The starting design is an 81-residue helical minibinder that rests its first two helices, and the loop after each, against a DUF4268 domain-containing protein from Chloroflexota.

The target sequence, possibly one domain of that protein: MSHQKHPGIYLIVDFDWPRPFDTEVGKKARVLHETVKNQKWIREAVAGSGGLGNGPGSVWTFWLKDYAALDRLLHDKTDDVSNAYVDFFSSLPKVVEKIREEVVFN

The starting binder: IRRYRALVLRVLDHVEPEPSPEEIRDSVVAGMRIKLRGNDSPEAREGLREMERFGEQLAEAARGAKPPDRIAVARRVLAEQ

Predicted structure:
Amino acid sequence: MSHQKHPGIYLIVDFDWPRPFDTEVGKKARVLHETVKNQKWIREAVAGSGGLGNGPGSVWTFWLKDYAALDRLLHDKTDDVSNAYVDFFSSLPKVVEKIREEVVFN
Amino acid sequence: IRRYRALVLRVLDHVEPEPSPEEIRDSVVAGMRIKLRGNDSPEAREGLREMERFGEQLAEAARGAKPPDRIAVARRVLAEQ
């Protein structure tokens, strides 16, 4: 019988696209998406834009198993996903990173 | 280290149940790097070095324990600070 996954960490990144839109920034977003998709050490990543409600226009949420994986994403200059993450978000006018611990309901 | 007690406790709550001593060290250092993200001051660098030393202290204590006991040992070392 497999162990259940340990509760993880969410990195929630609220951001705005540049105005006017920069196709180079769009390419960086595509690279991040493709790079994350290929990595097993990131549990899941989902992006959204627009929608009803208040707040920044776009969001990218990353689900990580623990704080060490989060640190790898944010700071590991040898990691392809980390480099794509930094490259994309550093090109944006406004980025707000939020960290939340997963709540497990039993 | 007392100043960062809450940070270390949160990190230890999210480590795998039977971590290697190195995983314990790396996780608390990771938590500190995340805490200090965007802060390049001399005070932040000193805080990180302090946490690196404490992480080694936790790893050393954990080496003396069987895998299921390592997190409890780390918590005890923290409480003694």
């Amino acid at each position: 019988m497999s162990h259940q996954k340990h509760p993880g960490i969410y990195l929630i990144v609220d951001f705005d696209w540049p105005r006017p839109f920069d196709t180079e920034v769009g390419k960086k977003a595509r690279v991040l998406h493709e790079t994350v998709k290929n990595q097993k050490w990131i549990r899941e990543a989902v992006a959204g834009s627009g929608g009803l409600g208040n707040g920044p226009g776009s969001v990218w949420t990353f689900w990580l198993k623990d704080y060490a994986a989060l640190d790898r994403l944010l700071h590991d200059k040898t990691d392809d996903v980390s480099n794509a993450y930094v490259d994309f978000f550093s090109s944006l006018p406004k980025v707000v990173e939020k960290i939340r611990e997963e709540v497990v309901f039993n | 280290i007392r100043r960062y007690r809450a940070l270390v406790l949160r990190v230890l709550d999210h480590v795998e149940p039977e971590p290697s001593p190195e995983e314990i060290r790396d996780s608390v250092v990771a938590g500190m790097r995340i805490k200090l993200r965007g802060n390049d001051s001399p005070e932040a660098r000193e805080g990180l070095r302090e946490m690196e030393r404490f992480g080694e202290q936790l790893a050393e204590a954990a080496r003396g324990a069987k895998p299921p006991d390592r997190i409890a040992v780390a918590r005890r070392v923290l409480a003694e600070q």

Every structure and binding outcome here is computed, and none is measured.

From the binder's first helix, Val11 and His14 lean on target Tyr67, and His14 also meets target Ile9 and Glu101. From the second, Ala30 and Ile34 cover the target helix between Tyr67 and Asp71. Salt bridges link binder Arg10, Glu16, Arg33 and Arg37 to target Glu101, Lys65, Asp71 and Glu97, respectively. Each mutant is built on the best design so far, the incumbent, and residues belong to the binder unless marked as the target's.

Against the target, Arg37Glu makes for a far worse predicted binder. In the loop after the second helix, arginine touches target Leu74, hydrogen-bonds to its backbone and to His75, and pairs with Glu97. Glutamate keeps only His75 as a partner, and probably suffers from bringing negative charge toward an acid.

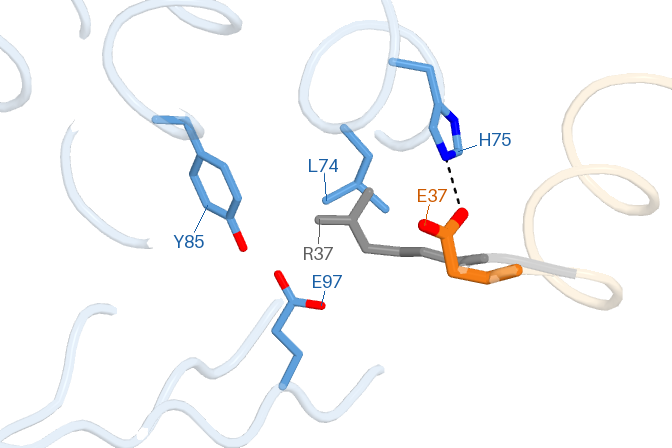
Arg37Glu near target Leu74, His75 and Glu97, with the old side chain gray, the new one orange and target residues blue. These views use one predicted model apiece and draw its polar contacts as dashes; the discussion ignores those that don't recur across predictions.

With Asp13Lys and Glu16Ser, predicted affinity stays about level, so the incumbent stands. Lys13, on the first helix, grazes target His6, while Ser16 gives up the loop's salt bridge to target Lys65. A new hydrogen bond from His14 to the target Pro7 backbone may compensate, though Glu23 also nears the like-charged target Asp66.

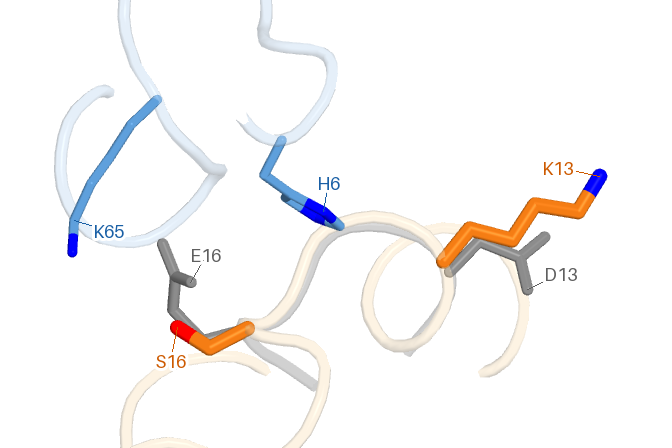
Glu16Ser and Asp13Lys with target His6 and Lys65.

The Glu18Asp, Ala30Gly mutant is predicted to outperform the incumbent. Loop position 18 makes no lasting contact either way. Ala30 sits against target Ala68 and Asp71, whereas glycine only skims that helix. Glu16 gains a salt bridge to target Arg43, and Glu23 one to target Lys65, although Ile34 leaves target Tyr67 and Arg37 loses its backbone hydrogen bond. Removing a methyl group may let the binder settle differently, but neither mutation is tested alone. Both carry forward.

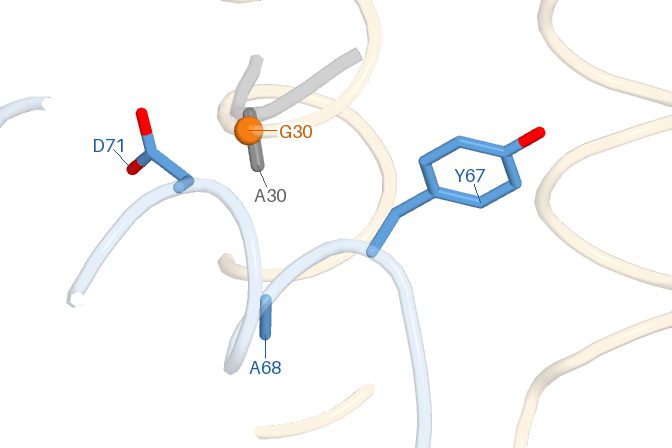
Ala30Gly opposite target Tyr67, Ala68 and Asp71.

Glu16Asp, Arg33Gln and Ile34Leu make for a far worse binder in the prediction, which finds no reliable placement. Aspartate shortens the reach toward target Arg43 and Lys65, glutamine removes the charge facing target Asp71, and leucine moves the branch point beside target Leu70. Any of these could be responsible.

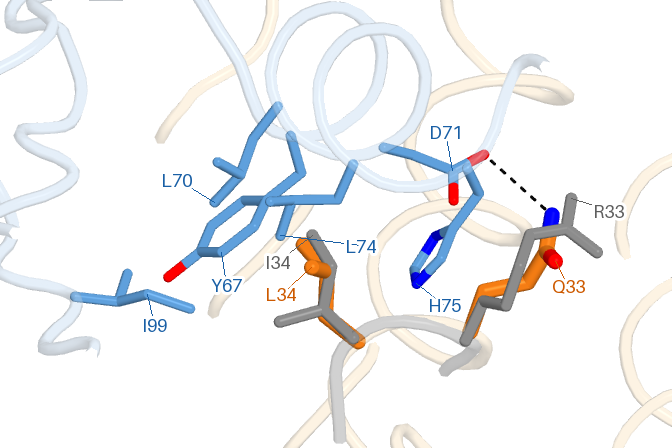
Ile34Leu and Arg33Gln near target Leu70, Asp71 and His75.

With Val15Ser, expected affinity falls below the incumbent's. Either side chain only brushes target His6 from the loop, but neighboring Glu16 loses its bridge to target Arg43. Valine may help hold the loop in a useful shape.

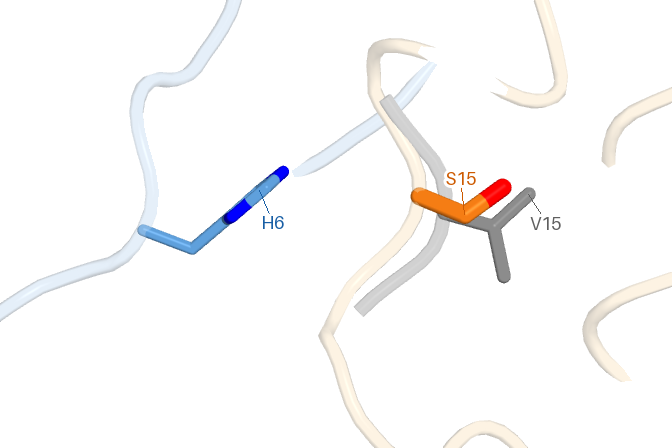
Val15Ser beside target His6.

The Arg10Tyr, Arg37Glu mutant's modelled binding falls far short of the incumbent's, and its position is uncertain. The positive charges that paired with target Glu101 and Glu97 are both gone. Since Arg37Glu is already damaging alone, we learn little about tyrosine at position 10.

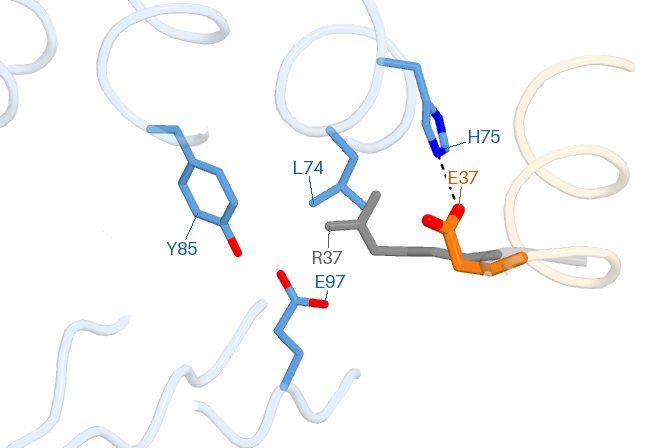
Arg37Glu among target Leu74, His75, Tyr85 and Glu97.

Ile34His makes for a much poorer predicted binder, with no dependable docking. Isoleucine lies against target Leu70 and Asp71, and a flat, polar imidazole probably substitutes badly for its branched hydrocarbon. Here the loss traces to a single position.

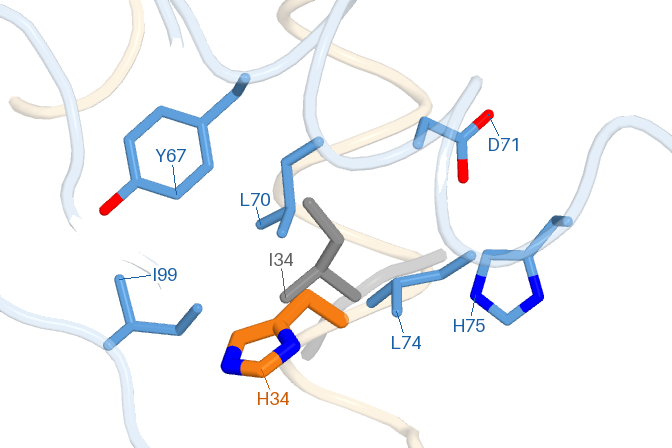
Ile34His facing target Tyr67, Leu70, Asp71 and Leu74.

With His14Phe, predicted affinity improves on the incumbent's. Histidine touches target Tyr67 and Glu101 and hydrogen-bonds to the latter. Phenylalanine forfeits that bond but keeps both neighbors and spreads onto target Pro7, Gly8 and Ile9. Broader packing seems to repay the loss here, and Phe14 is kept.

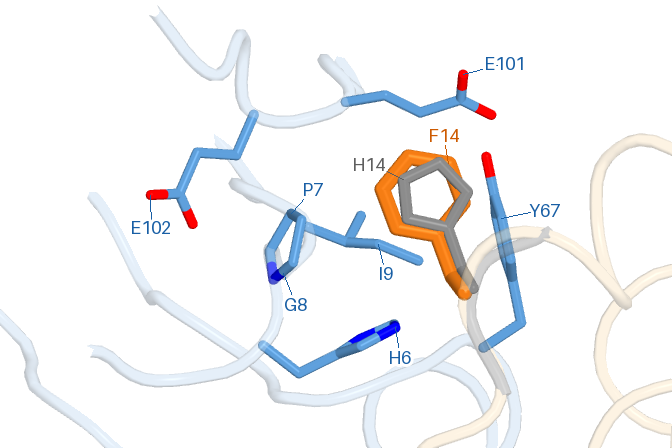
His14Phe with target Pro7, Gly8, Ile9, Tyr67 and Glu101.

The Leu7Phe, Ala59Lys, Ala79Arg mutant roughly parallels the incumbent in computed binding and is set aside. Phe7, on the first helix, just reaches target Tyr67, while the new charges on the third and fourth helices find no steady target partner. Phe14 and Ile34 gain packing, perhaps offset as Pro17 leaves target His6 and Glu23 loses its salt bridge.

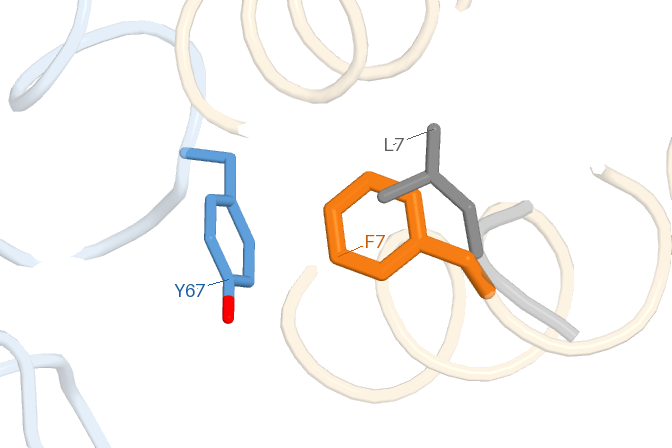
Leu7Phe near target Tyr67.

Val11Lys, Phe14Lys and Gly30His make for a far weaker predicted binder that cannot be placed with confidence. Lysines replace the nonpolar groups covering target Tyr67 and Ile9, and a ring arrives where glycine skims the target helix. Buried charge and crowding are both plausible causes.

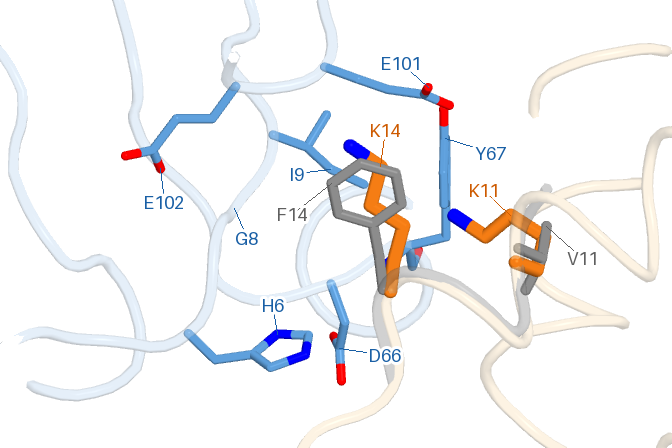
Phe14Lys and Val11Lys near target Ile9, Tyr67 and Glu101, with the mutant laid onto the incumbent's pose.

With Val15Trp, Ser27Asn and Ile34Val, modelled affinity drops steeply. Trp15 lies against target His6 and Asp66. On the second helix, Asn27 turns serine's glancing contact into hydrogen bonds with target Asp66 and the backbone of Tyr67 and Ala68. Val34 keeps isoleucine's partners. These contacts hardly explain so large a drop, although Glu16 again loses target Arg43 and valine offers less bulk.

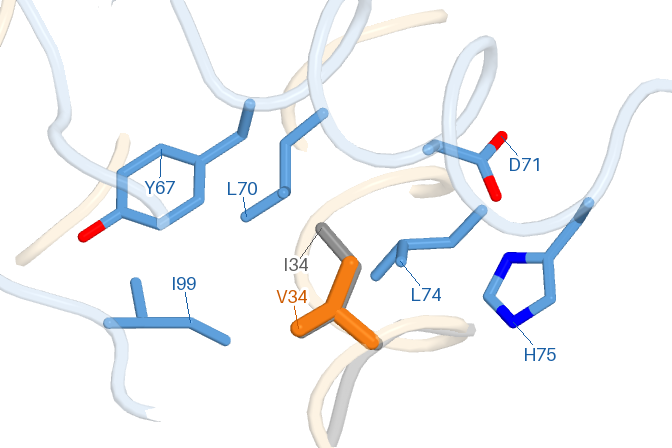
Ile34Val beside target Leu70, Asp71 and Leu74.

The Ile34Tyr, Arg37Ile mutant is predicted to underperform the incumbent badly and has no trustworthy bound arrangement. Tyrosine may be too large beside target Leu70, and isoleucine cannot reproduce arginine's polar links to target His75 and Glu97.

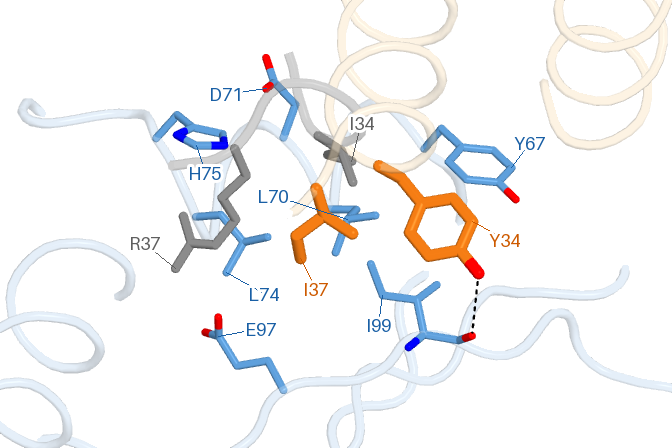
Ile34Tyr and Arg37Ile with target Leu70, Leu74, His75 and Glu97.

Ser27Lys makes for a far worse computed binder, with no convincing placement. Serine lightly touches target Asp66, Tyr67 and Ala68. Lysine might look a natural partner for the aspartate, but it is probably too long for this spot, and the start of a helix, as the target presents here, generally disfavors positive charge.

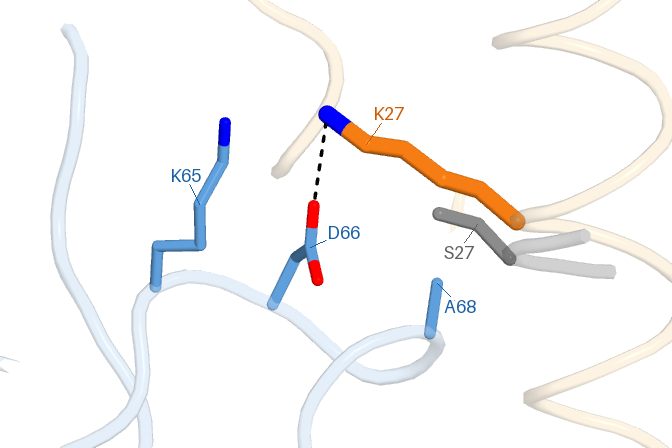
Ser27Lys near target Lys65, Asp66 and Ala68.

With Val15Leu, Pro17Thr and Asp26Leu, expected affinity is greatly diminished and the docking is unresolved. Val15 and Pro17 meet target His6 from the loop, and Asp26 grazes target Ala68 from the second helix. Such modest contacts leave the result unexplained, though losing proline could loosen the loop.

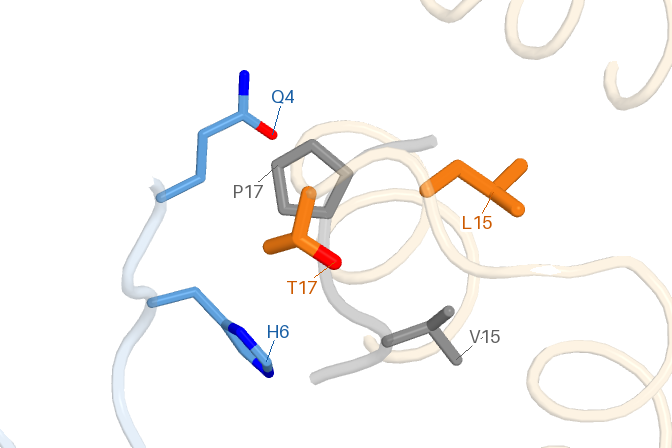
Pro17Thr and Val15Leu beside target Gln4 and His6.

The Arg3Pro, Leu7Phe, Ser27Asn mutant outperforms the incumbent in predicted binding, and all three mutations are kept. Position 3, early in the first helix, stays off the target, Phe7 brushes target Tyr67, and Pro17 loses its contact. Asn27 again nestles against target Asp66 and Ala68, hydrogen-bonding to Asp66 and the Tyr67 and Ala68 backbone. An amide suits the exposed backbone at a helix start, making it a plausible contributor. It is never isolated, however, and it did not rescue the mutant with Trp15 and Val34.

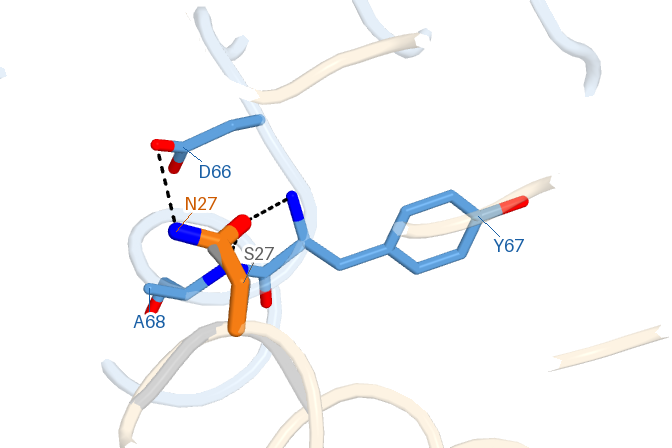
Ser27Asn with target Asp66, Tyr67 and Ala68.

The reversion Phe14His makes for an essentially unchanged predicted binder, so Phe14 stays. Histidine gives up target Gly8, retains Pro7, Ile9 and Glu101, and hydrogen-bonds to Glu101 and the Pro7 backbone. Arg10 and Ile34 also gain packing. Phenylalanine's earlier advantage therefore seems to depend on the surrounding design.

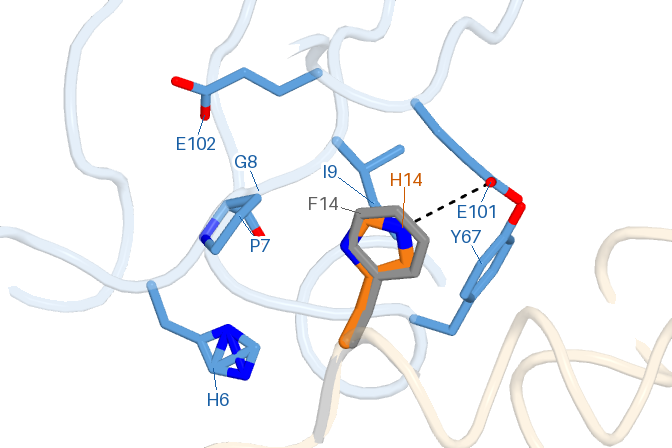
Phe14His among target Pro7, Gly8, Ile9 and Glu101.

With Gly30Asn, Arg33Lys and Ile34Lys, computed affinity falls far below the incumbent's, and no reliable complex emerges. Asparagine adds bulk close to the target helix, Lys33 lacks the guanidinium of the arginine that met target Asp71 and His75, and Lys34 puts charge beside target Leu70. Their effects cannot be separated.

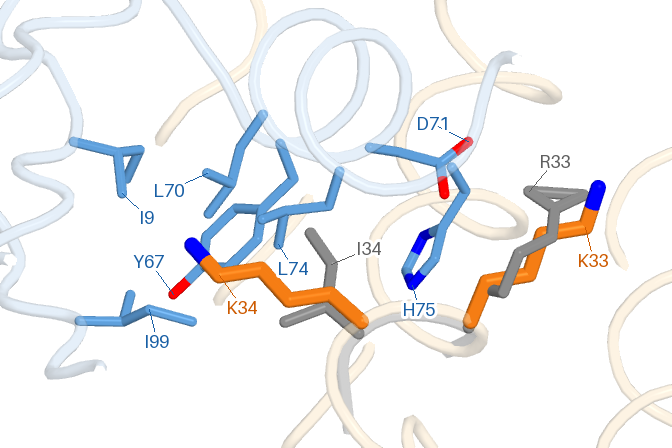
Ile34Lys and Arg33Lys near target Leu70, Asp71 and His75, with the mutant laid onto the incumbent's pose.

The best design overall carries Arg3Pro, Leu7Phe, His14Phe, Glu18Asp, Ser27Asn and Ala30Gly. It is predicted to bind far better than the start, through a confidently modelled interface.

Its sequence: IRPYRAFVLRVLDFVEPDPSPEEIRDNVVGGMRIKLRGNDSPEAREGLREMERFGEQLAEAARGAKPPDRIAVARRVLAEQ

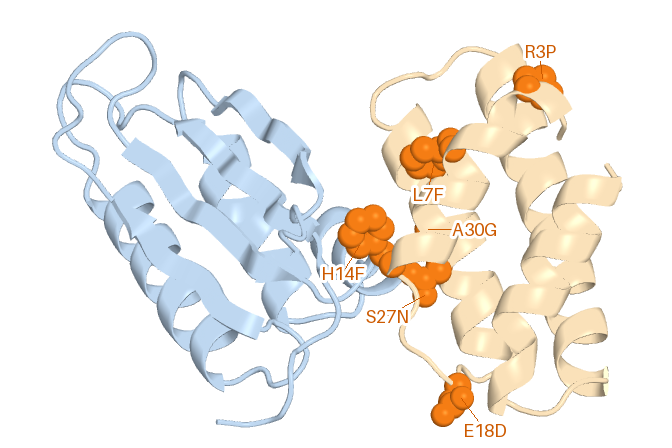
The whole final complex, with the target pale blue, the binder pale orange and side chains that differ from the start as orange spheres.

Against this target, the predictions favor a nonpolar center: Val11 on target Tyr67, Ile34 on target Leu70, and a ring at position 14, phenylalanine or histidine, over target Pro7 and Ile9. Along the target helix they favor glycine at 30 and a hydrogen-bonding asparagine at 27, though each arrived with other mutations. Around that center they favor matched charges, with Arg10, Arg33 and Arg37 facing target Glu101, Asp71 and Glu97, Glu16 facing target Arg43 and Lys65, and Glu23 sharing that lysine.

The clearest things to avoid are glutamate at 37, histidine at 34, lysine at 27 and serine at 15, each of which lowers predicted affinity alone. Every mutant that replaces Ile34 or Val15 fares worse, even when it adds contacts, so the predictions favor leaving both in place.